# Designing a minibinder for an Actinomycetospora peroxiredoxin

A methionine sits in a surface loop of the target, a thioredoxin-dependent peroxiredoxin from Actinomycetospora. Around it lie several arginines and other loops bearing valines and leucines. The starting design, a 90-residue minibinder, meets this site with helices 3 and 4.

Target sequence: MTPVAEVGQPAPDFTLEGTDGPFTLSEHRGERVVLLFYTMDRGSVCARQFRSYAANRHALDELGATLVGINGQGLESHRRFRRRDGVPIPLLSDPGLTVASAYGAAVPVVGTRRSVVVVDEEGVLRHRHVHTLGLGFATVADLRRVLADLGAAPRRLRWDP

Starting binder: SGIRAELERLWDELRTRPPAEAAAIAARVLAVLEEMIDDPDDPERLDFLRDNRDRFRRHAEAPQTPEVREVMLEIVQSAIELVEEEEAAQ

Structure prediction before any mutation:
Amino acid sequence: MTPVAEVGQPAPDFTLEGTDGPFTLSEHRGERVVLLFYTMDRGSVCARQFRSYAANRHALDELGATLVGINGQGLESHRRFRRRDGVPIPLLSDPGLTVASAYGAAVPVVGTRRSVVVVDEEGVLRHRHVHTLGLGFATVADLRRVLADLGAAPRRLRWDP
Amino acid sequence: SGIRAELERLWDELRTRPPAEAAAIAARVLAVLEEMIDDPDDPERLDFLRDNRDRFRRHAEAPQTPEVREVMLEIVQSAIELVEEEEAAQ
């Protein structure tokens, strides 16, 4: 029973293989990192999400954050998804769902839940949203709002009196 | 096509029928996915369909929460879109 990471705490480190090579979260200090957990390659919602990012490429680039997608499928599946749907960000392979579980983005044994996680420049978890039934996906505008709001939210839990 | 129409019916049944019927509907979805896999001209298509079949089976065997059912619906819709793309290319 691994505890799920909490907002305001250090984000759990990890290394995953990805379509642009290995990704190690701790190597990205000094950057804002957005982890986009998604359910499956070429899934209807997932394809619409990433095609939307490609269609808004200028706004995506203006976020000033490093974005990666994560699910449990392998790199060959990820590469096909990127090629066929024009996915504009690297996709990371989490076949054991270990990273998804650490961030509360897994249905155990079954798969990854659609989620947005933001890690700040110091490696602190600042935002975690797990999409529930009936929610769509985070648009570039949604991500911009989340990133803009980091200065207003506590780095840990809510308030630390 | 007949496969697309059957997948559309199954999508609607999975969305609207009680959870008690989910296993029977899932078995029919898996049968359609297996039929699609039995016609393998394209390795990338085959890998996609096998992944979808395996993911669908795992979700169908899990407790039928709204989150699990949403993924099952997404998988069926993705198969429908594959068939639609193939029909448009003919």

All structures and outcomes here are computed predictions, and none is a laboratory measurement. Each candidate is compared with its parent, the best design so far. Mutations come in pairs, so neither can be credited or blamed alone.

## H59Y + E81D

Binder H59, in helix 3, rests against target V110, while binder E81, in helix 4, hydrogen-bonds to target S44. Does predicted binding go down after H59Y + E81D?

No, it rises sharply, and this candidate becomes the parent. Y59 also reaches target G111 and hydrogen-bonds to the backbone of T112. D81 keeps its bond and adds a salt bridge to target R48. The larger ring and the new charge pair may both help.

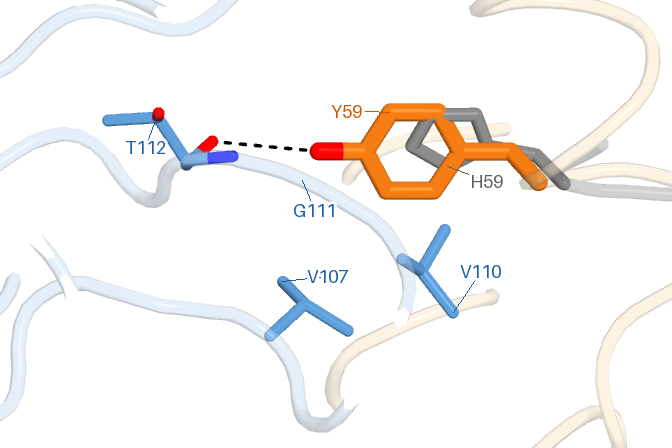
H59Y near target V110, G111 and T112, with the old side chain gray, the new one orange and target residues blue. These views use one predicted model apiece and draw its polar contacts as dashes; a bond that most other predictions lack is treated as absent in the text.

## D47Y + D81P

Binder D47, in helix 3, pairs with target R84, and binder D81 holds target S44 and R48. True or false: D47Y + D81P would boost predicted affinity.

False; it falls steeply, and the parent stays. Y47 lies against target E76, S77 and R80, P81 makes no lasting contact, and the binder moves. Both acids lose their arginine partners, and proline probably distorts helix 4.

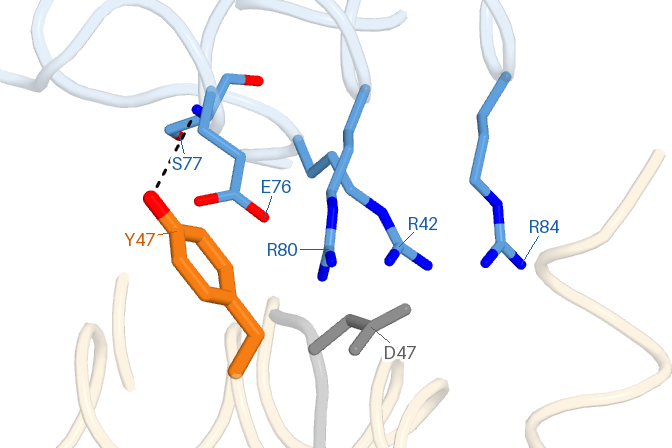
D47Y near target E76, S77, R80 and R84.

## Y59D + E74R

Binder Y59 lies along target V110 to T112. Binder E74, in helix 4, touches target T39, M40 and V45 and pairs with R114. Is any binding benefit expected from Y59D + E74R?

None. The pair is a severe predicted liability and is dropped. No reliable placement emerges for this binder. Plausibly, aspartate cannot replace the ring's nonpolar surface, and the new arginine repels target R114.

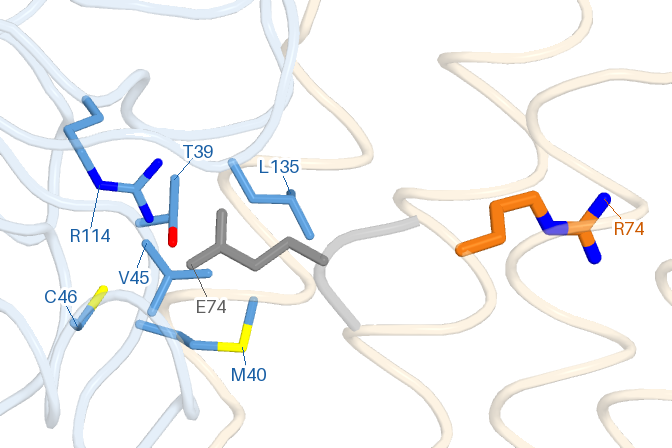
E74R laid onto the parent's pose, near target T39, M40, V45 and R114.

## F48M + Q77L

Binder F48, in helix 3, covers target M40, R42 and G43, and binder Q77, in helix 4, touches target L135. How would you describe the impact of F48M + Q77L on binding?

Strongly negative, the prediction says, so the parent stays. L77 still meets target L135, but M48 leaves target M40 and G43 for R42 and R84, and the binder repositions. A flexible chain may fit this loop less well than a flat ring.

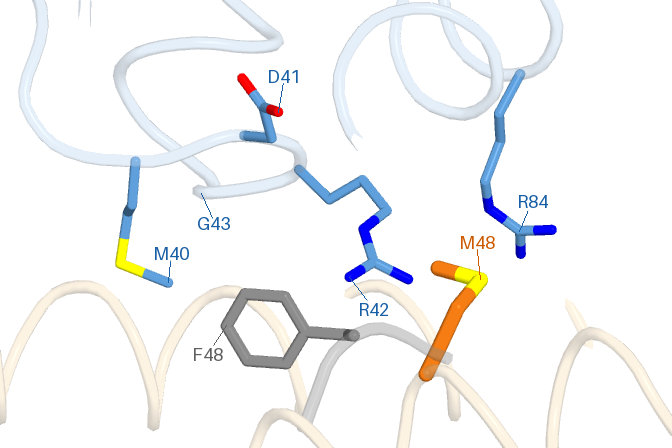
F48M near target M40, R42, G43 and R84.

## N52A + Y59F

Binder N52, in helix 3, hydrogen-bonds to target Q73 and the D41 backbone, and binder Y59 to the target's T112 backbone. Does N52A + Y59F lower predicted binding?

No, it goes up instead, and both mutations carry forward. A52 only brushes target M40, and F59 grazes target V110. Elsewhere, binder E44 pairs with target R84, and binder D47 switches from that arginine to R80. The contacts do not readily explain the gain, though the lost hydrogen bonds seem dispensable.

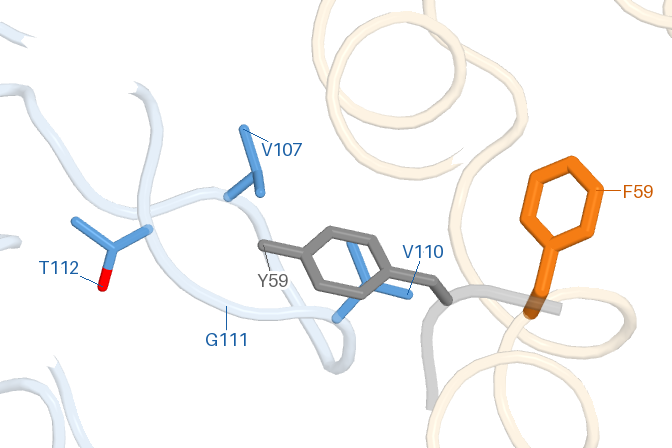
Y59F near target V110, G111 and T112.

## R58A + L73I

Binder R58, in helix 3, leans on target V109 and hydrogen-bonds to its backbone. Binder L73, in helix 4, has no regular target partner. True or false: R58A + L73I would strengthen modelled binding.

False; it stays about level, and the parent is kept. A58 skims target V109 and V110, and I73 stays off the interface. Binder F59 settles onto target V110, perhaps offsetting the contacts lost along that loop.

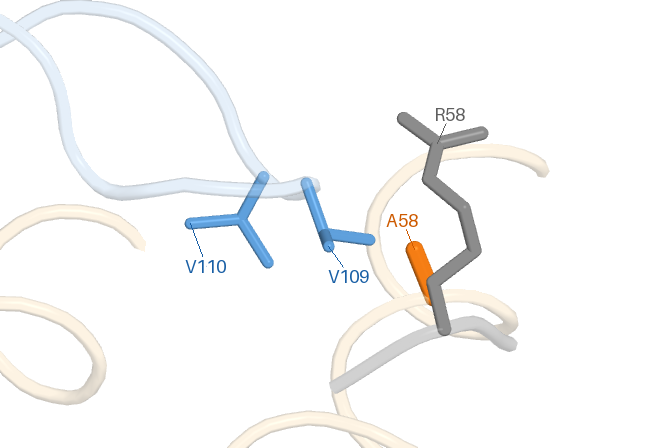
R58A near target V109 and V110.

## R45D + F59Y

Binder R45, in helix 3, sits close to the like charge of target R42, and binder F59 lightly touches target V110. Any predicted benefit from R45D + F59Y?

Yes, a clear one, making this the new parent. D45 forms salt bridges with target R42 and R84, likely turning repulsion into attraction. Y59 rests on target V109 and V110. Since swaps in both directions between tyrosine and phenylalanine accompany gains, the ring may matter more than the hydroxyl.

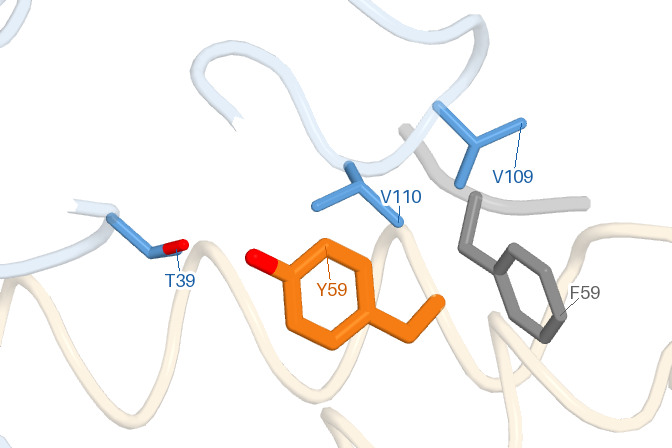
F59Y near target V109 and V110.

## L82E + E85M

Toward the binder's C-terminus, L82 grazes target R42 and R84, while E85 pairs with target R51 and R84. What is the expected impact of L82E + E85M on binding?

Negative, most likely, and the pair is set aside. E82 bridges to target R42 and R84, but M85 just brushes R84. Binder D45 already serves both arginines, so the new acid may not repay losing the link to target R51.

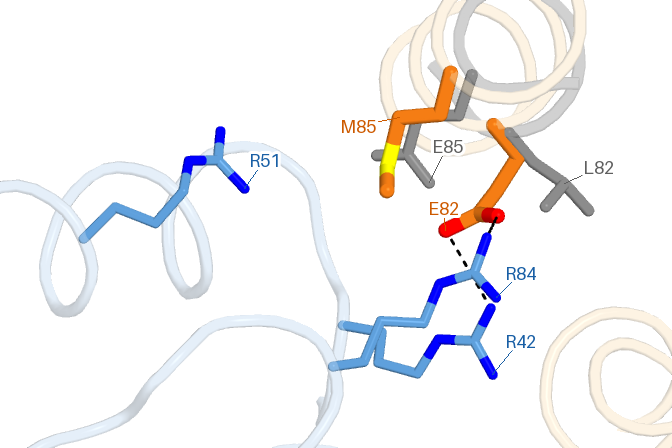
L82E + E85M near target R42, R51 and R84.

## D45A + E74Q

Binder D45 pairs with target R42 and R84, and binder E74 rests against target V45. Does predicted binding weaken with D45A + E74Q?

Yes, greatly, so the parent stands. A45 has only slight contact with target R42, and Q74 with target T39, R114 and G134. The binder's hold on target V109 also loosens. Removing negative charge from an arginine-rich site is a likely cause.

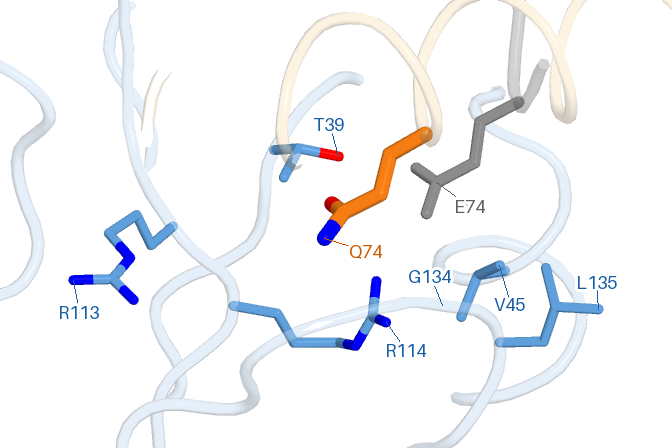
E74Q near target T39, V45, R114 and G134.

## V32I + D45V

Binder V32, in helix 2, makes no lasting target contact, whereas binder D45 bridges target R42 and R84. True or false: V32I + D45V would raise computed affinity.

False; it drops a long way, and neither mutation is kept. I32 remains off the interface, and V45 merely grazes target R42. As with alanine, the lost salt bridges are the leading suspect.

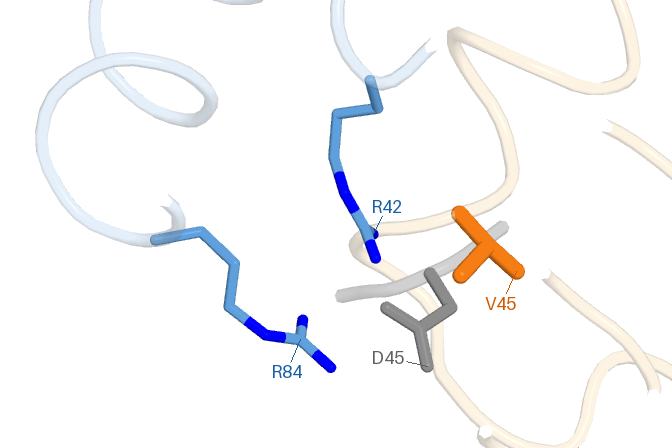
D45V near target R42 and R84.

## A52G + R58M

Binder A52 brushes target M40, and binder R58 hydrogen-bonds to the target's V109 backbone. Is a binding benefit predicted for A52G + R58M?

No, the pair is a predicted liability, and the parent stays. G52 loses contact, M58 only skims target V109, and binder F48 slips off target M40. Because R58 was removed earlier with little net effect, glycine loosening helix 3 is the likelier explanation.

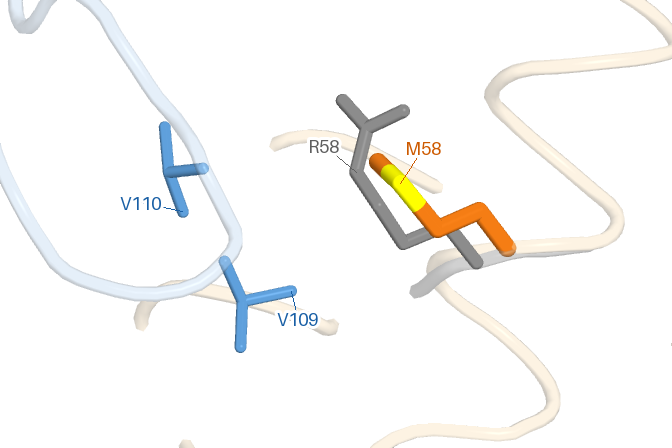
R58M near target V109 and V110.

## R55L + S78N

Binder R55, in helix 3, lies against target M40 and hydrogen-bonds to the T39 backbone. Binder S78, in helix 4, touches target G43 and bonds to the S44 backbone. How does R55L + S78N affect modelled binding?

Very negatively, so the parent remains. L55 keeps target M40 but cannot make the hydrogen bond. N78 adds a bond to target S44, yet the binder shifts and loses packing at target V109 and L133. The lost anchor or the bulkier asparagine could be responsible.

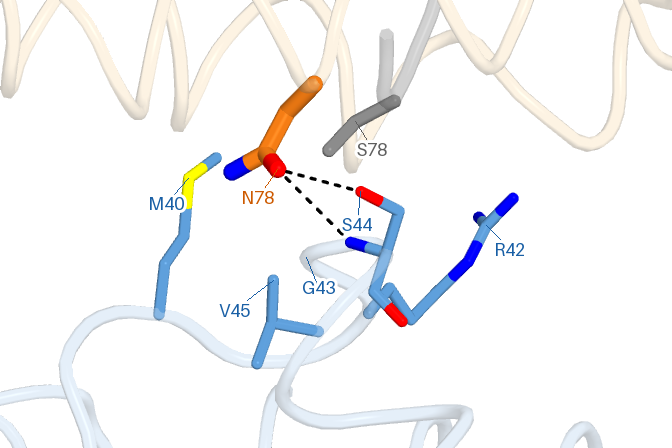
S78N near target G43 and S44.

## E70L + Q77N

Binder E70, in helix 4, pairs with target R113, rests on L133 and G134, and bonds to the G134 backbone. Binder Q77 touches target S44. Does predicted binding go down after E70L + Q77N?

Yes, steeply, and the candidate is discarded. L70 just grazes target T132 and L133, and the shorter N77 hardly reaches target S44. Leucine offers neither charge nor a side-chain hydrogen bond, which probably contributes.

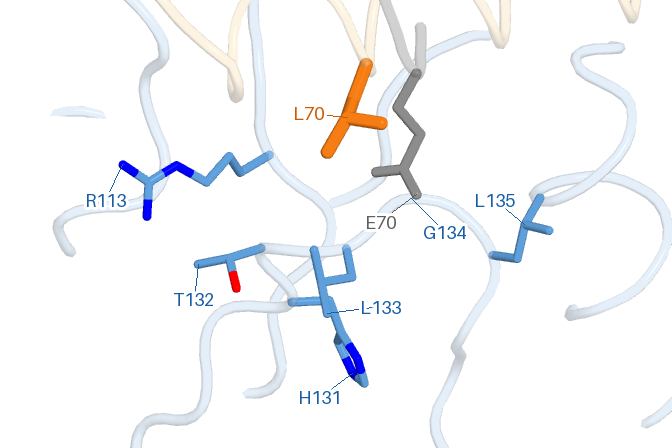
E70L near target R113, T132, L133 and G134.

## F48Y + E70Y

Binder F48 covers target M40 and R42, and binder E70 links target R113 with L133 and G134. True or false: F48Y + E70Y would boost predicted affinity.

False; it falls substantially, leaving the parent in place. Y48 keeps the same partners. Y70 bonds to the target's G134 and L135 backbone but gives up R113. As with leucine, the missing charge may matter, although the added hydroxyl at binder position 48 could also cost.

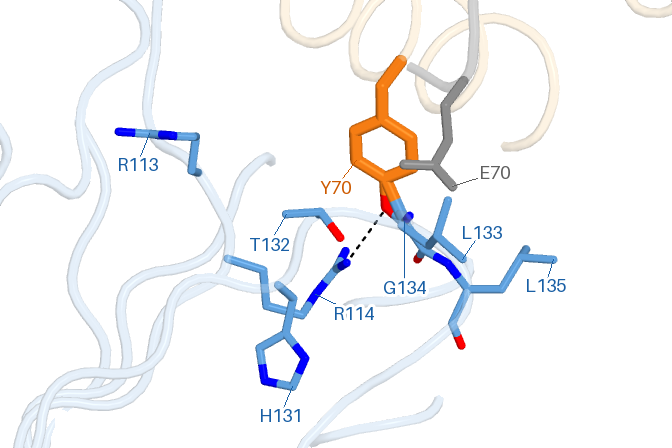
E70Y near target R113, L133, G134 and L135.

## E44P + S78A

Binder E44, in helix 3, lightly touches target R42, R80 and R83. Binder S78 bonds to the target's S44 backbone. Any expected binding benefit from E44P + S78A?

None. The predicted loss is large, and the parent stays. P44 leaves the interface, A78 touches target G43 without the hydrogen bond, and binder E70 loses target R113. Serine may uniquely combine small size with a hydroxyl, though proline could also disturb helix 3.

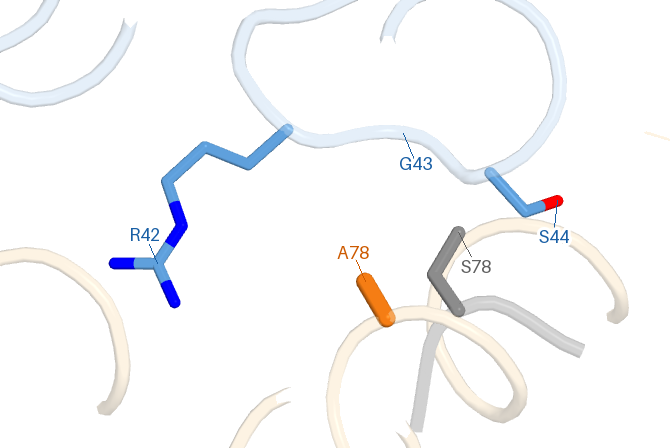
S78A near target G43 and S44.

## R55L + E85D

Binder R55 holds target T39 and M40, and binder E85 bridges target R51 and R84. How would you describe the predicted impact of R55L + E85D?

Strongly negative, so neither mutation is kept. L55 again retains only target M40, and packing at target V109 and L133 again disappears, suggesting that R55 helps position the binder. D85 makes no stable contact, probably because aspartate is too short.

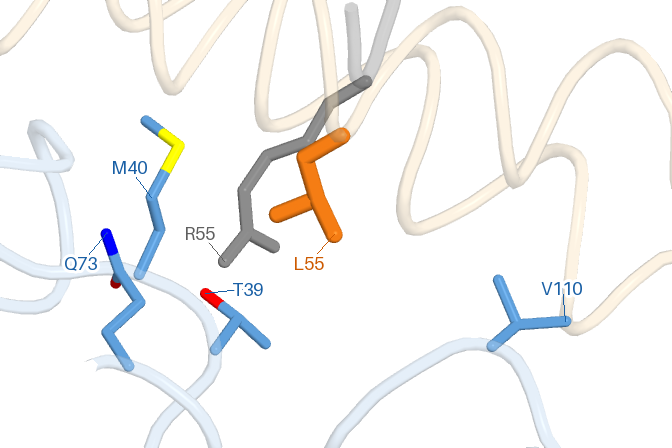
R55L near target T39 and M40.

## F48L + E74W

Binder F48 rests on target M40 and R42, and binder E74 on target V45. Does F48L + E74W reduce predicted binding?

Yes, by a wide margin, and the parent is retained. L48 loses target M40. W74 spreads across target T39, M40, G43, V45 and C46, but binder contacts with target L133 and R84 vanish. The bulky ring may displace helix 4, and it also removes an acid near target R114.

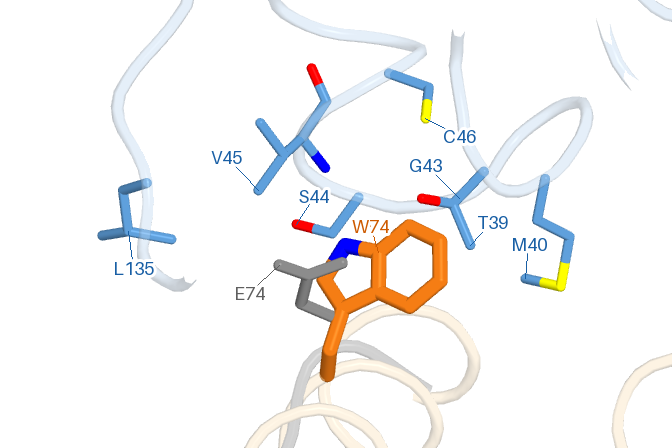
E74W near target T39, M40, G43, V45 and C46.

## What this target wants from a binder

The best design carries R45D + N52A + H59Y + E81D. It is predicted to bind far better than the start, with a confidently modelled interface.

Final binder: SGIRAELERLWDELRTRPPAEAAAIAARVLAVLEEMIDDPDDPEDLDFLRDARDRFRRYAEAPQTPEVREVMLEIVQSAIDLVEEEEAAQ

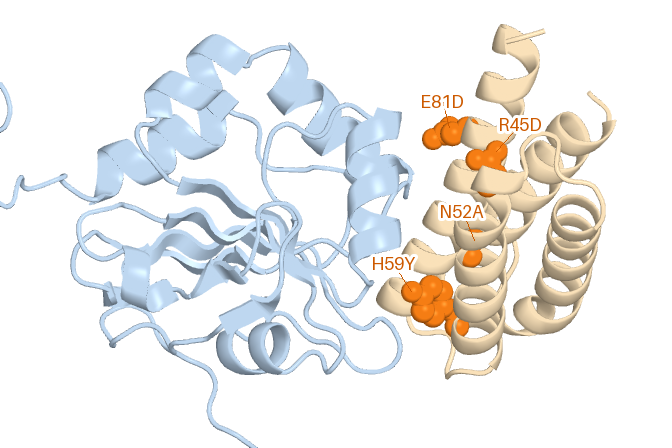
The final complex, with the target pale blue, the binder pale orange and side chains that differ from the start as orange spheres.

The predictions favor acids facing the target's arginines: binder D45 at R42 and R84, binder D47 at R80, binder E70 at R113, and the long binder E85 at R51 and R84. They also favor keeping binder E74 beside target V45 and D81 at target S44.

Around target M40, they favor phenylalanine at binder position 48, alanine at 52 and arginine at 55. An aromatic ring at binder position 59 suits target V109 and V110, while binder Q77 and S78 suit target S44. Binder position 58 appears more tolerant.

With the caution that every mutation was tested in a pair, the predictions argue against positive charge near the target's arginines, removing paired acids, putting proline or glycine in the binding helices, and adding bulk at binder positions 74 and 78.